User: How does a small protein grip a site made mostly of loops, where charged side chains sit among tyrosines and exposed backbone? The target is a bacterial nucleotidyltransferase domain-containing protein.

Target sequence: MIDLEEQYISQVREILARHVPACEVRMFGSRVRGTARKYSDIDLAIVGDGPLPDRTVAGLKEAFSESDIPYRVDVVDWRTISPEFRKVIEQQGFEVIGLRVSSQVEGKV

Starting minibinder: SLAIIAANREAIRMAQGYMRAIERVKRRLRENGEESPESREKAFVQFVKENPALRPDVIENDIRSLDELYNMLKHNRTKARVRLKREIAKLQ

Predicted complex (target, then binder):
């Protein structure tokens, strides 16, 4: 369960589809753990086939910053974060929000 | 109304100014190696003290950190942008 307004879930997905259409994207952190406060960040891990180009990560951060999404969106590259951080995300749990989720989990038409 | 347009433009400008100021404080903490919970809390308290216009919102929304303050400001900027867009559309 993702603790985020549906309109903003949709906007996050739209930006992800434009910038990383082939990548699985995992939301983690307080909005997935059920510990989010009203103004908590959105935490995303992008899972590509290998490390993402720096330009791609920068473009995502810029797009989120310029969007109407009212929370900071923190983006990390799954392939370049430490093994310890990956383990934390896996142990805390995550929800897949980009690619391969929309039609089966979120009920989108 | 031109008054509503001007008010929302100002609200956007102010929110962006505070957001940039928060980023500068956070950058300074990183550069100085002051990233402990205590250092972050001290920086938050000092930031609100230096910007007393933010205090009512900080209290009302139970803001407890610079990150939450940033997101509150971003939220306020989003609302102002939506209102501004609607008011401009009425003139066309």
């Amino acid at each position: 369960m993702i603790d985020l307004e549906e309109q903003y879930i949709s906007q996050v997905r739209e930006i992800l589809a434009r910038h990383v259409p082939a990548c699985e994207v995992r939301m983690f952190g307080s909005r997935v753990r059920g510990t989010a406060r009203k103004y908590s960040d959105i935490d995303l891990a992008i899972v590509g086939d290998g490390p993402l180009p720096d330009r791609t990560v920068a473009g995502l951060k810029e797009a989120f910053s310029e969007s109407d999404i009212p929370y900071r969106v923190d983006v990390v590259d799954w392939r370049t974060i430490s093994p310890e951080f990956r383990k934390v995300i896996e142990q805390q749990g995550f929800e897949v929000i980009g690619l391969r989720v929309s039609s089966q989990v979120e009920g989108k038409v | 109304s031109l008054a509503i347009i001007a008010a929302n433009r100002e609200a956007i400008r102010m929110a962006q100014g505070y957001m940039r100021a928060i980023e500068r404080v956070k950058r300074r903490l990183r550069e100085n190696g002051e990233e402990s919970p205590e250092s972050r809390e001290k920086a938050f308290v000092q930031f609100v003290k230096e910007n007393p216009a933010l205090r009512p919102d900080v209290i009302e929304n139970d803001i407890r950190s610079l990150d939450e303050l940033y997101n509150m400001l971003k939220h306020n900027r989003t609302k102002a942008r939506v209102r501004l867009k609607r008011e401009i559309a009425k003139l066309q």

Model: It has to match charges, cover rings and supply hydrogen bonds together. The binder's helix 4 and the preceding loop meet the target's R37 to D41 and F64 to R72. All structures and outcomes here are computed, not measured.

User: For the first trial, true or false: N61->M + M72->I strengthens binding.

Model: False; predicted binding weakens. Binder N61 in helix 3 and M72 in helix 4 both rest against target Y39. Reshaping both may spoil that fit, but the variant has no reliable pose.

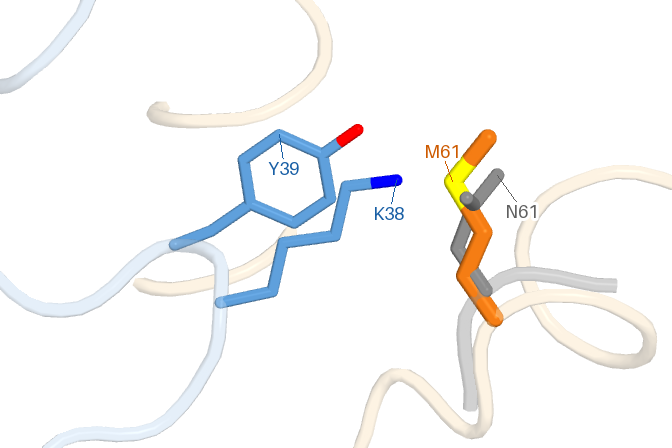
N61->M (old side chain gray, new orange) on the parent's pose, with target K38 and Y39 in blue. Throughout, dashed lines are the polar contacts of just the one model drawn; the description keeps to bonds found in a majority of the models.

User: Is binding preserved, improved or reduced by E23->I + R81->Q?

Model: Reduced, in the prediction. Isoleucine cannot keep the helix 1 salt bridge from E23 to target R72, while R81 in helix 4 only grazes target S67 and D68. The new placement is uncertain.

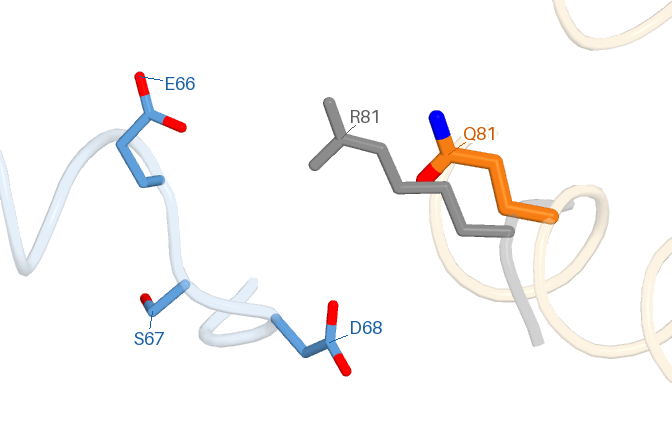
R81->Q near target E66, S67 and D68.

User: How does E68->M + R81->Y affect recognition?

Model: Predicted recognition suffers, with no dependable pose. Binder E68 in helix 4 packs and pairs with target R37. Methionine could pack but lacks the charge, though the tyrosine may also matter.

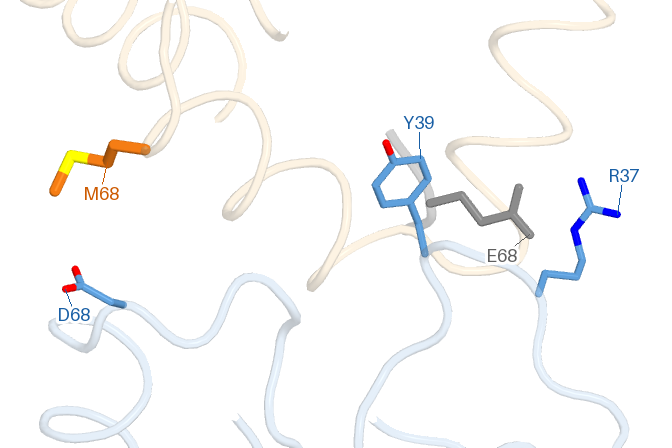
E68->M on the parent's pose, with target R37, Y39 and D68.

User: True or false: Y70->W + K74->E strengthens binding.

Model: False; modelled binding weakens and the pose is unresolved. In helix 4, Y70 brushes target R72, while K74 hydrogen-bonds to the backbone of target F64 and I69. Glutamate cannot donate those bonds, a plausible cause.

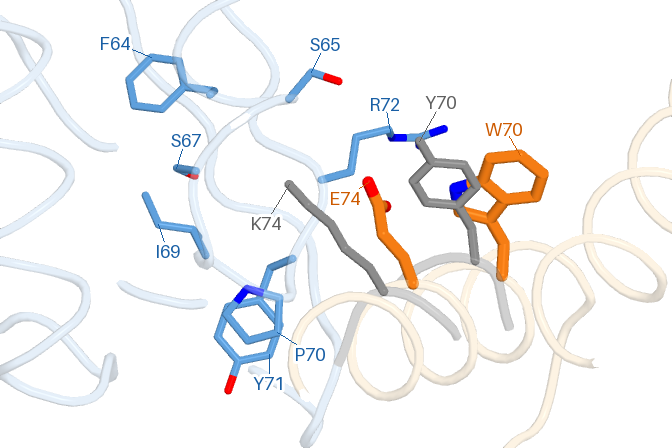
K74->E + Y70->W near target F64, I69 and R72.

User: Does K26->D + E68->W preserve, improve or reduce binding?

Model: It reduces predicted binding. Aspartate might relieve repulsion between K26 in helix 1 and target R72, but tryptophan forfeits the salt bridge to target R37. Without a trustworthy pose, the effects stay entangled.

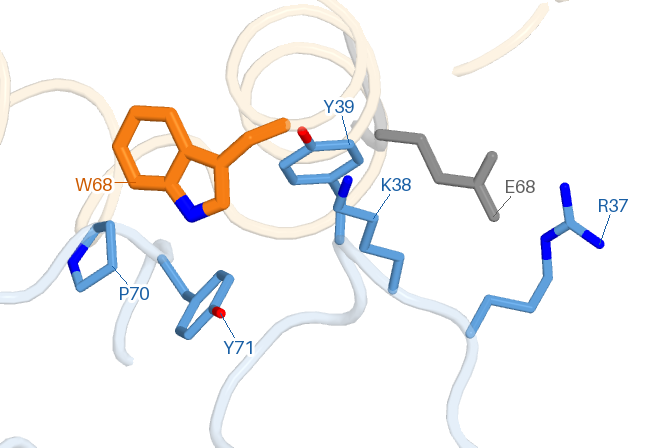
E68->W on the parent's pose, with target R37, K38 and Y39.

User: What does K74->R do to recognition?

Model: Predicted recognition improves greatly, and this becomes the parent sequence. Arginine keeps lysine's backbone bonds to target F64 and I69 and its packing against P70 and Y71, and adds backbone bonds to S65 and S67. Its broad guanidinium group probably suits this cluster of carbonyls. Binder K85 also gains a salt bridge to target D68.

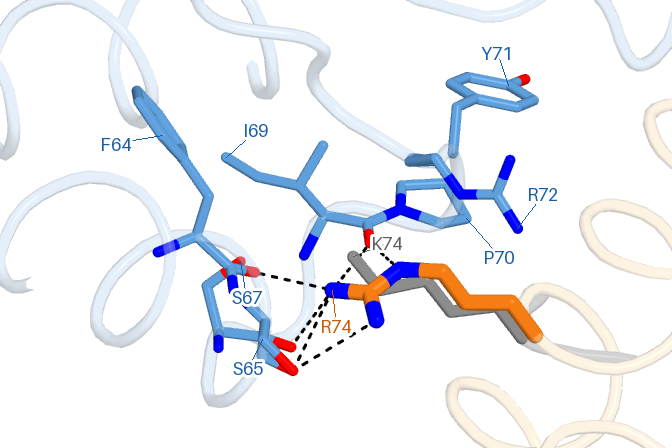
K74->R with target F64, S65, S67 and I69.

User: True or false: R74->N strengthens binding.

Model: False; computed binding falls sharply, leaving no credible pose. Asparagine can donate hydrogen bonds, but is uncharged and probably too short to span the target backbone that arginine reaches.

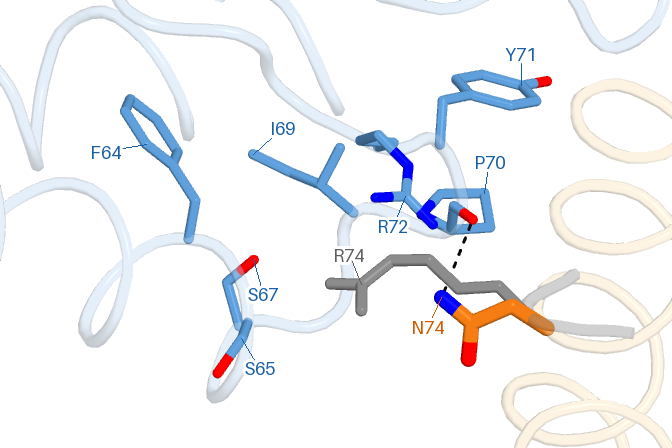
R74->N with target F64, S65, S67 and I69.

User: Is binding preserved, improved or reduced after Y70->R?

Model: Greatly reduced, by prediction. In this parent, binder Y70 lies against target R72. Replacing the ring with another positive charge plausibly causes repulsion, though no firm pose confirms it.

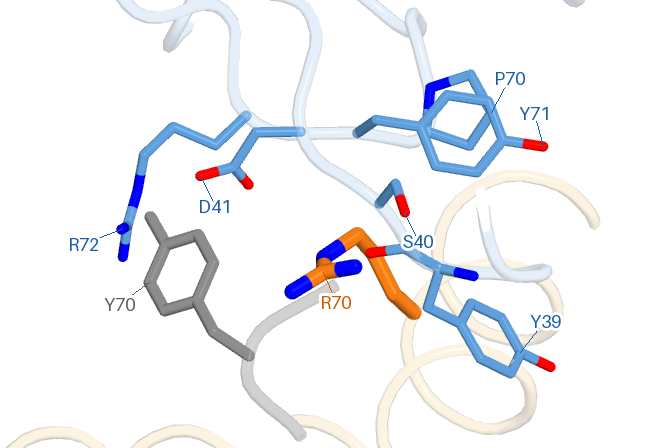
Y70->R on the parent's pose, with target D41, Y71 and R72.

User: Can you explain the effect of K26->R + I63->A on recognition?

Model: Modelled recognition suffers badly. Binder position 26 stays positive beside target R72, and alanine in the loop loses isoleucine's contact with target Y39. Binder N61 gains a hydrogen bond to Y39, apparently too little compensation.

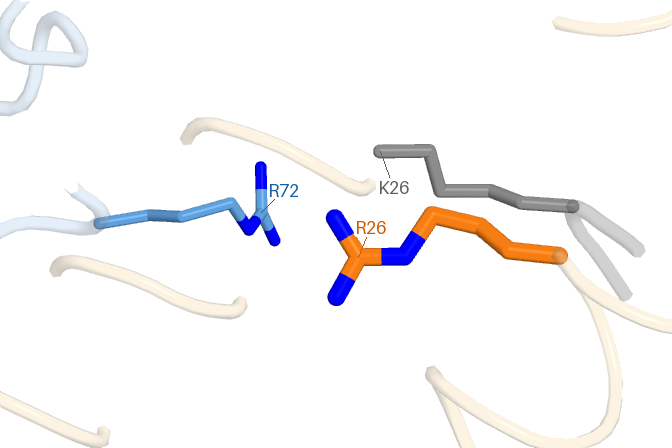
K26->R beside target R72.

User: True or false: N71->L + M72->F strengthens binding.

Model: False; predicted binding is much weaker, with no settled pose. Binder N71 in helix 4 hydrogen-bonds to target D41 and the backbone of Y39 and R72, which leucine's side chain cannot do. Phenylalanine may also crowd Y39.

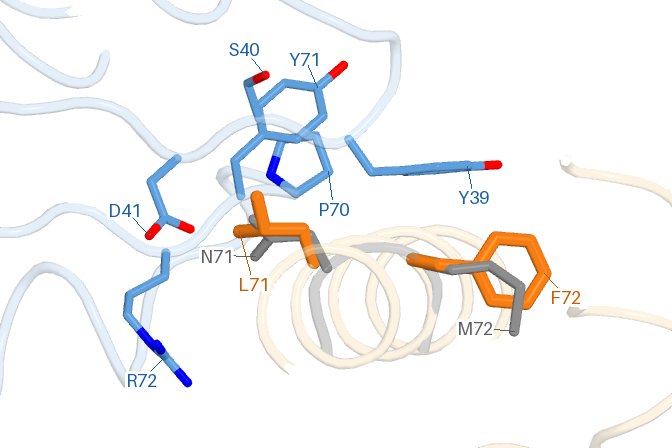
N71->L + M72->F on the parent's pose, with target Y39, D41 and R72.

User: Does E68->F + N71->W + R74->Y + T78->M preserve, improve or reduce binding?

Model: It greatly reduces expected binding, and the placement is unreliable. Bulky groups replace helix 4's polar links to target R37, D41 and the backbone, including T78's bond to target D68. No single mutation can be blamed.

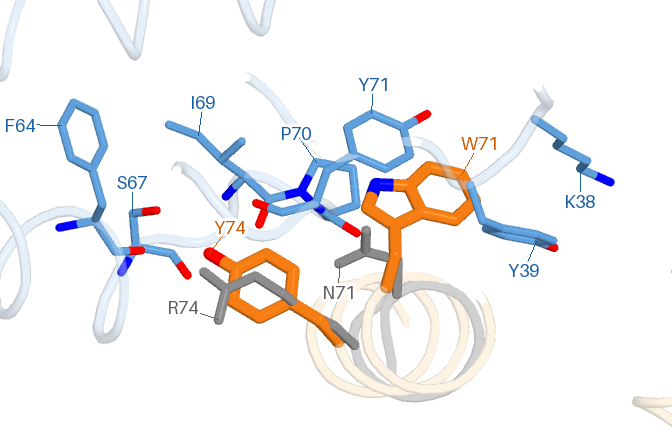
N71->W + R74->Y on the parent's pose, with target Y39, F64 and Y71.

User: How does M72->I alone affect recognition?

Model: Predicted recognition suffers. Isoleucine still touches target Y39, so the contacts do not explain the loss. Flexible methionine may simply fit the ring better.

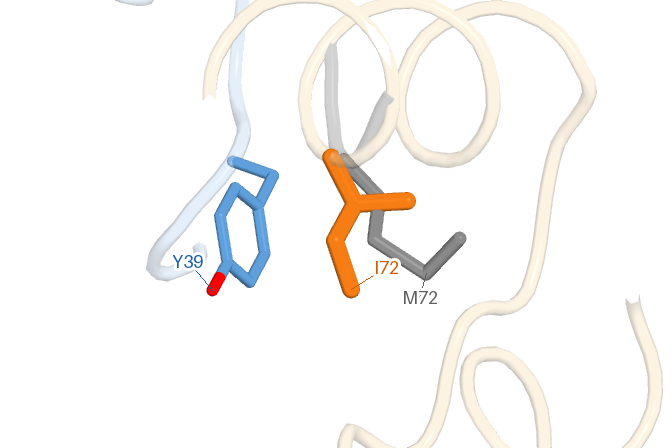
M72->I beside target Y39.

User: True or false: I63->V + K85->R strengthens binding.

Model: True, modelled binding improves, and both mutations enter the parent sequence. Valine keeps the packing against target Y39, arginine in helix 4 keeps the salt bridge to target D68, and binder N61 gains a hydrogen bond to Y39. Either mutation could be responsible.

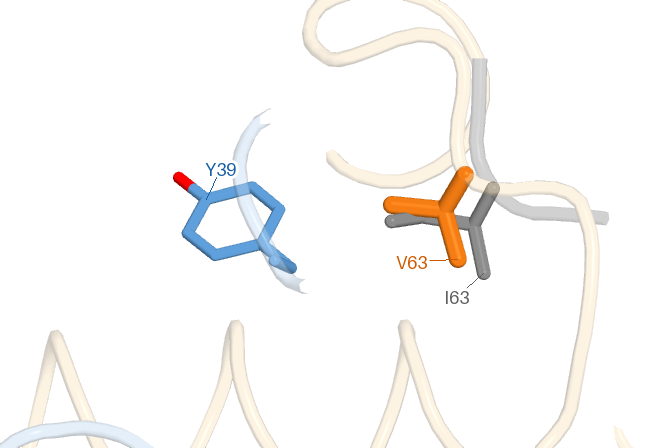
I63->V beside target Y39.

User: Is binding preserved, improved or reduced by K26->R + R85->N?

Model: Sharply reduced, as computed. Position 26 still faces a like charge, and asparagine loses the salt bridge to target D68. Hydrogen bonds from binder N61, R77 and R81 to target Y39, S65 and E66 also vanish. K26->R appears in the I63->A variant too, so it may share the blame.

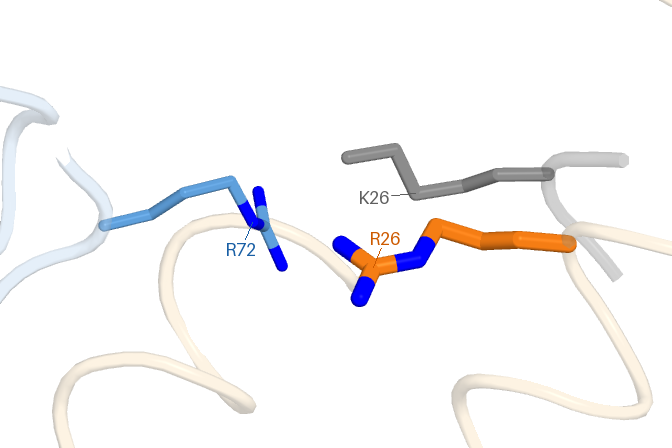
K26->R near target R72.

User: What happens to recognition with N61->T + D62->A + D67->L + R74->E?

Model: It suffers severely in the prediction, with no convincing pose. The mutations alter N61's contact with target Y39 and remove salt bridges from loop residue D62 to target R37 and from D67 in helix 4 to target R72. Glutamate also replaces the arginine that holds the target backbone, so several causes are plausible.

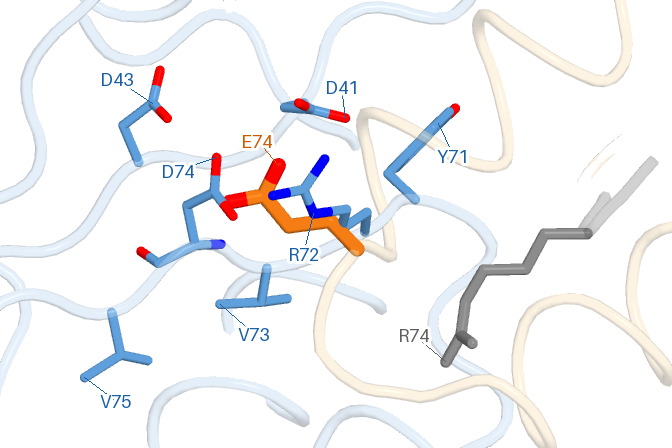
R74->E on the parent's pose, with target D41, Y71 and R72.

User: True or false: P56->E + D67->S strengthens binding.

Model: True, predicted binding improves, and the parent sequence takes both. Serine gives up the salt bridge to target R72 and just skims Y39, but removes a negative charge near target D41, perhaps a favorable trade. Position 56 in helix 3 makes no lasting target contact either way, though it could act through the fold.

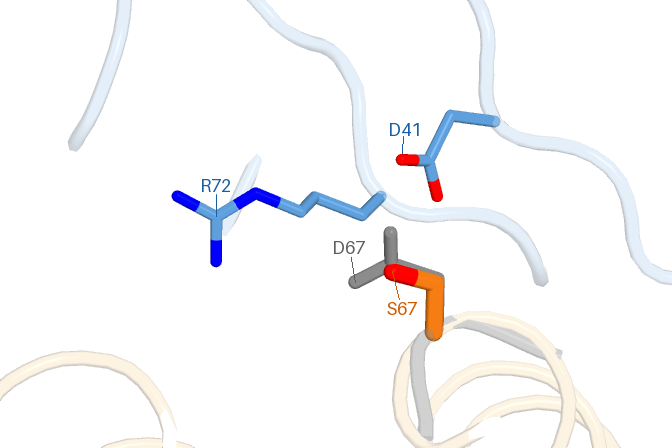
D67->S with target D41 and R72.

User: Does E23->D + E34->Q + K42->R + V82->I preserve, improve or reduce binding?

Model: It improves computed binding, and all are carried forward. Aspartate retains the salt bridge to target R72, and I82 in helix 4 newly grazes target D68. Positions 34, in a loop, and 42, in helix 2, make no stable target contact. These contacts do not clearly explain the gain.

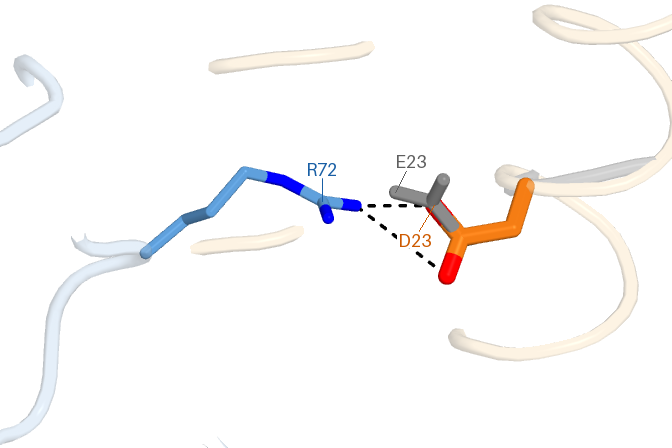
E23->D beside target R72.

User: How does N71->V + T78->R affect recognition?

Model: Modelled recognition suffers. Valine still packs against target Y39 and Y71 but loses asparagine's hydrogen bonds, and R78 loses threonine's hold on target D68. The binder shifts: its K26 and R30 pair with target D41 and D43, while N61 leaves Y39 and D62 loses its backbone bond to R37. The new salt bridges apparently do not make up for this.

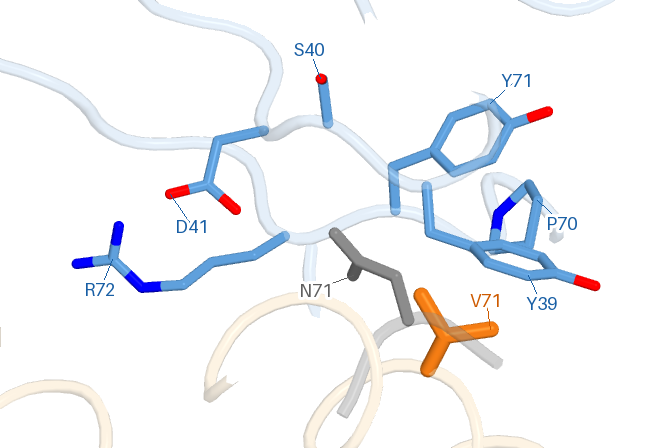
N71->V with target Y39, D41, Y71 and R72.

User: Which design is best overall, and what does this target want?

Model: The best carries E23->D + E34->Q + K42->R + P56->E + I63->V + D67->S + K74->R + V82->I + K85->R. Its predicted binding is far better than the start's, with a confidently modelled interface.

Final sequence: SLAIIAANREAIRMAQGYMRAIDRVKRRLRENGQESPESRERAFVQFVKENPALREDVIENDVRSLSELYNMLRHNRTKARIRLRREIAKLQ

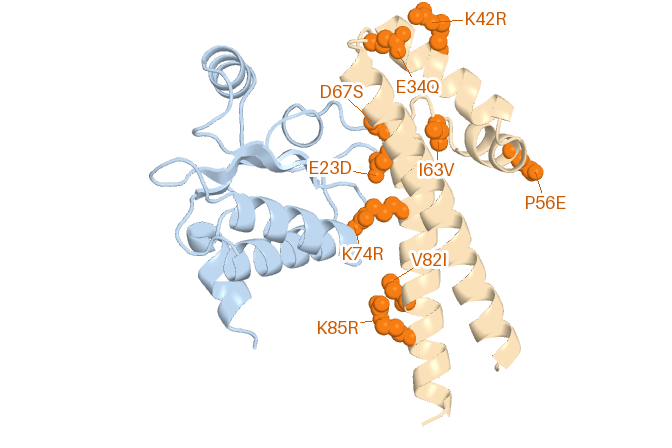
The final complex, with the target pale blue, the binder pale orange and the mutated side chains as orange spheres.

The predictions most clearly favor arginine at binder position 74, donating hydrogen bonds to the target backbone from F64 to I69. Single mutations also support tyrosine over arginine at 70, against target R72, and methionine over isoleucine at 72, against target Y39.

Combined mutations and contacts suggest the rest. Binder N61, V63 and H75 cover target Y39, while N71 supplies a compact polar link to target D41 and nearby backbone. Acidic side chains at 62 and 68 pair with target R37, and one at 23 with target R72. Neutral serine suits 67, near target D41. Binder T78, R81 and R85 hold target D68, and R77 bonds to the backbone of target S65.

The predictions discourage a short or acidic side chain at 74, extra positive charge beside target R72, and hydrophobic replacements for the polar contacts of helix 4.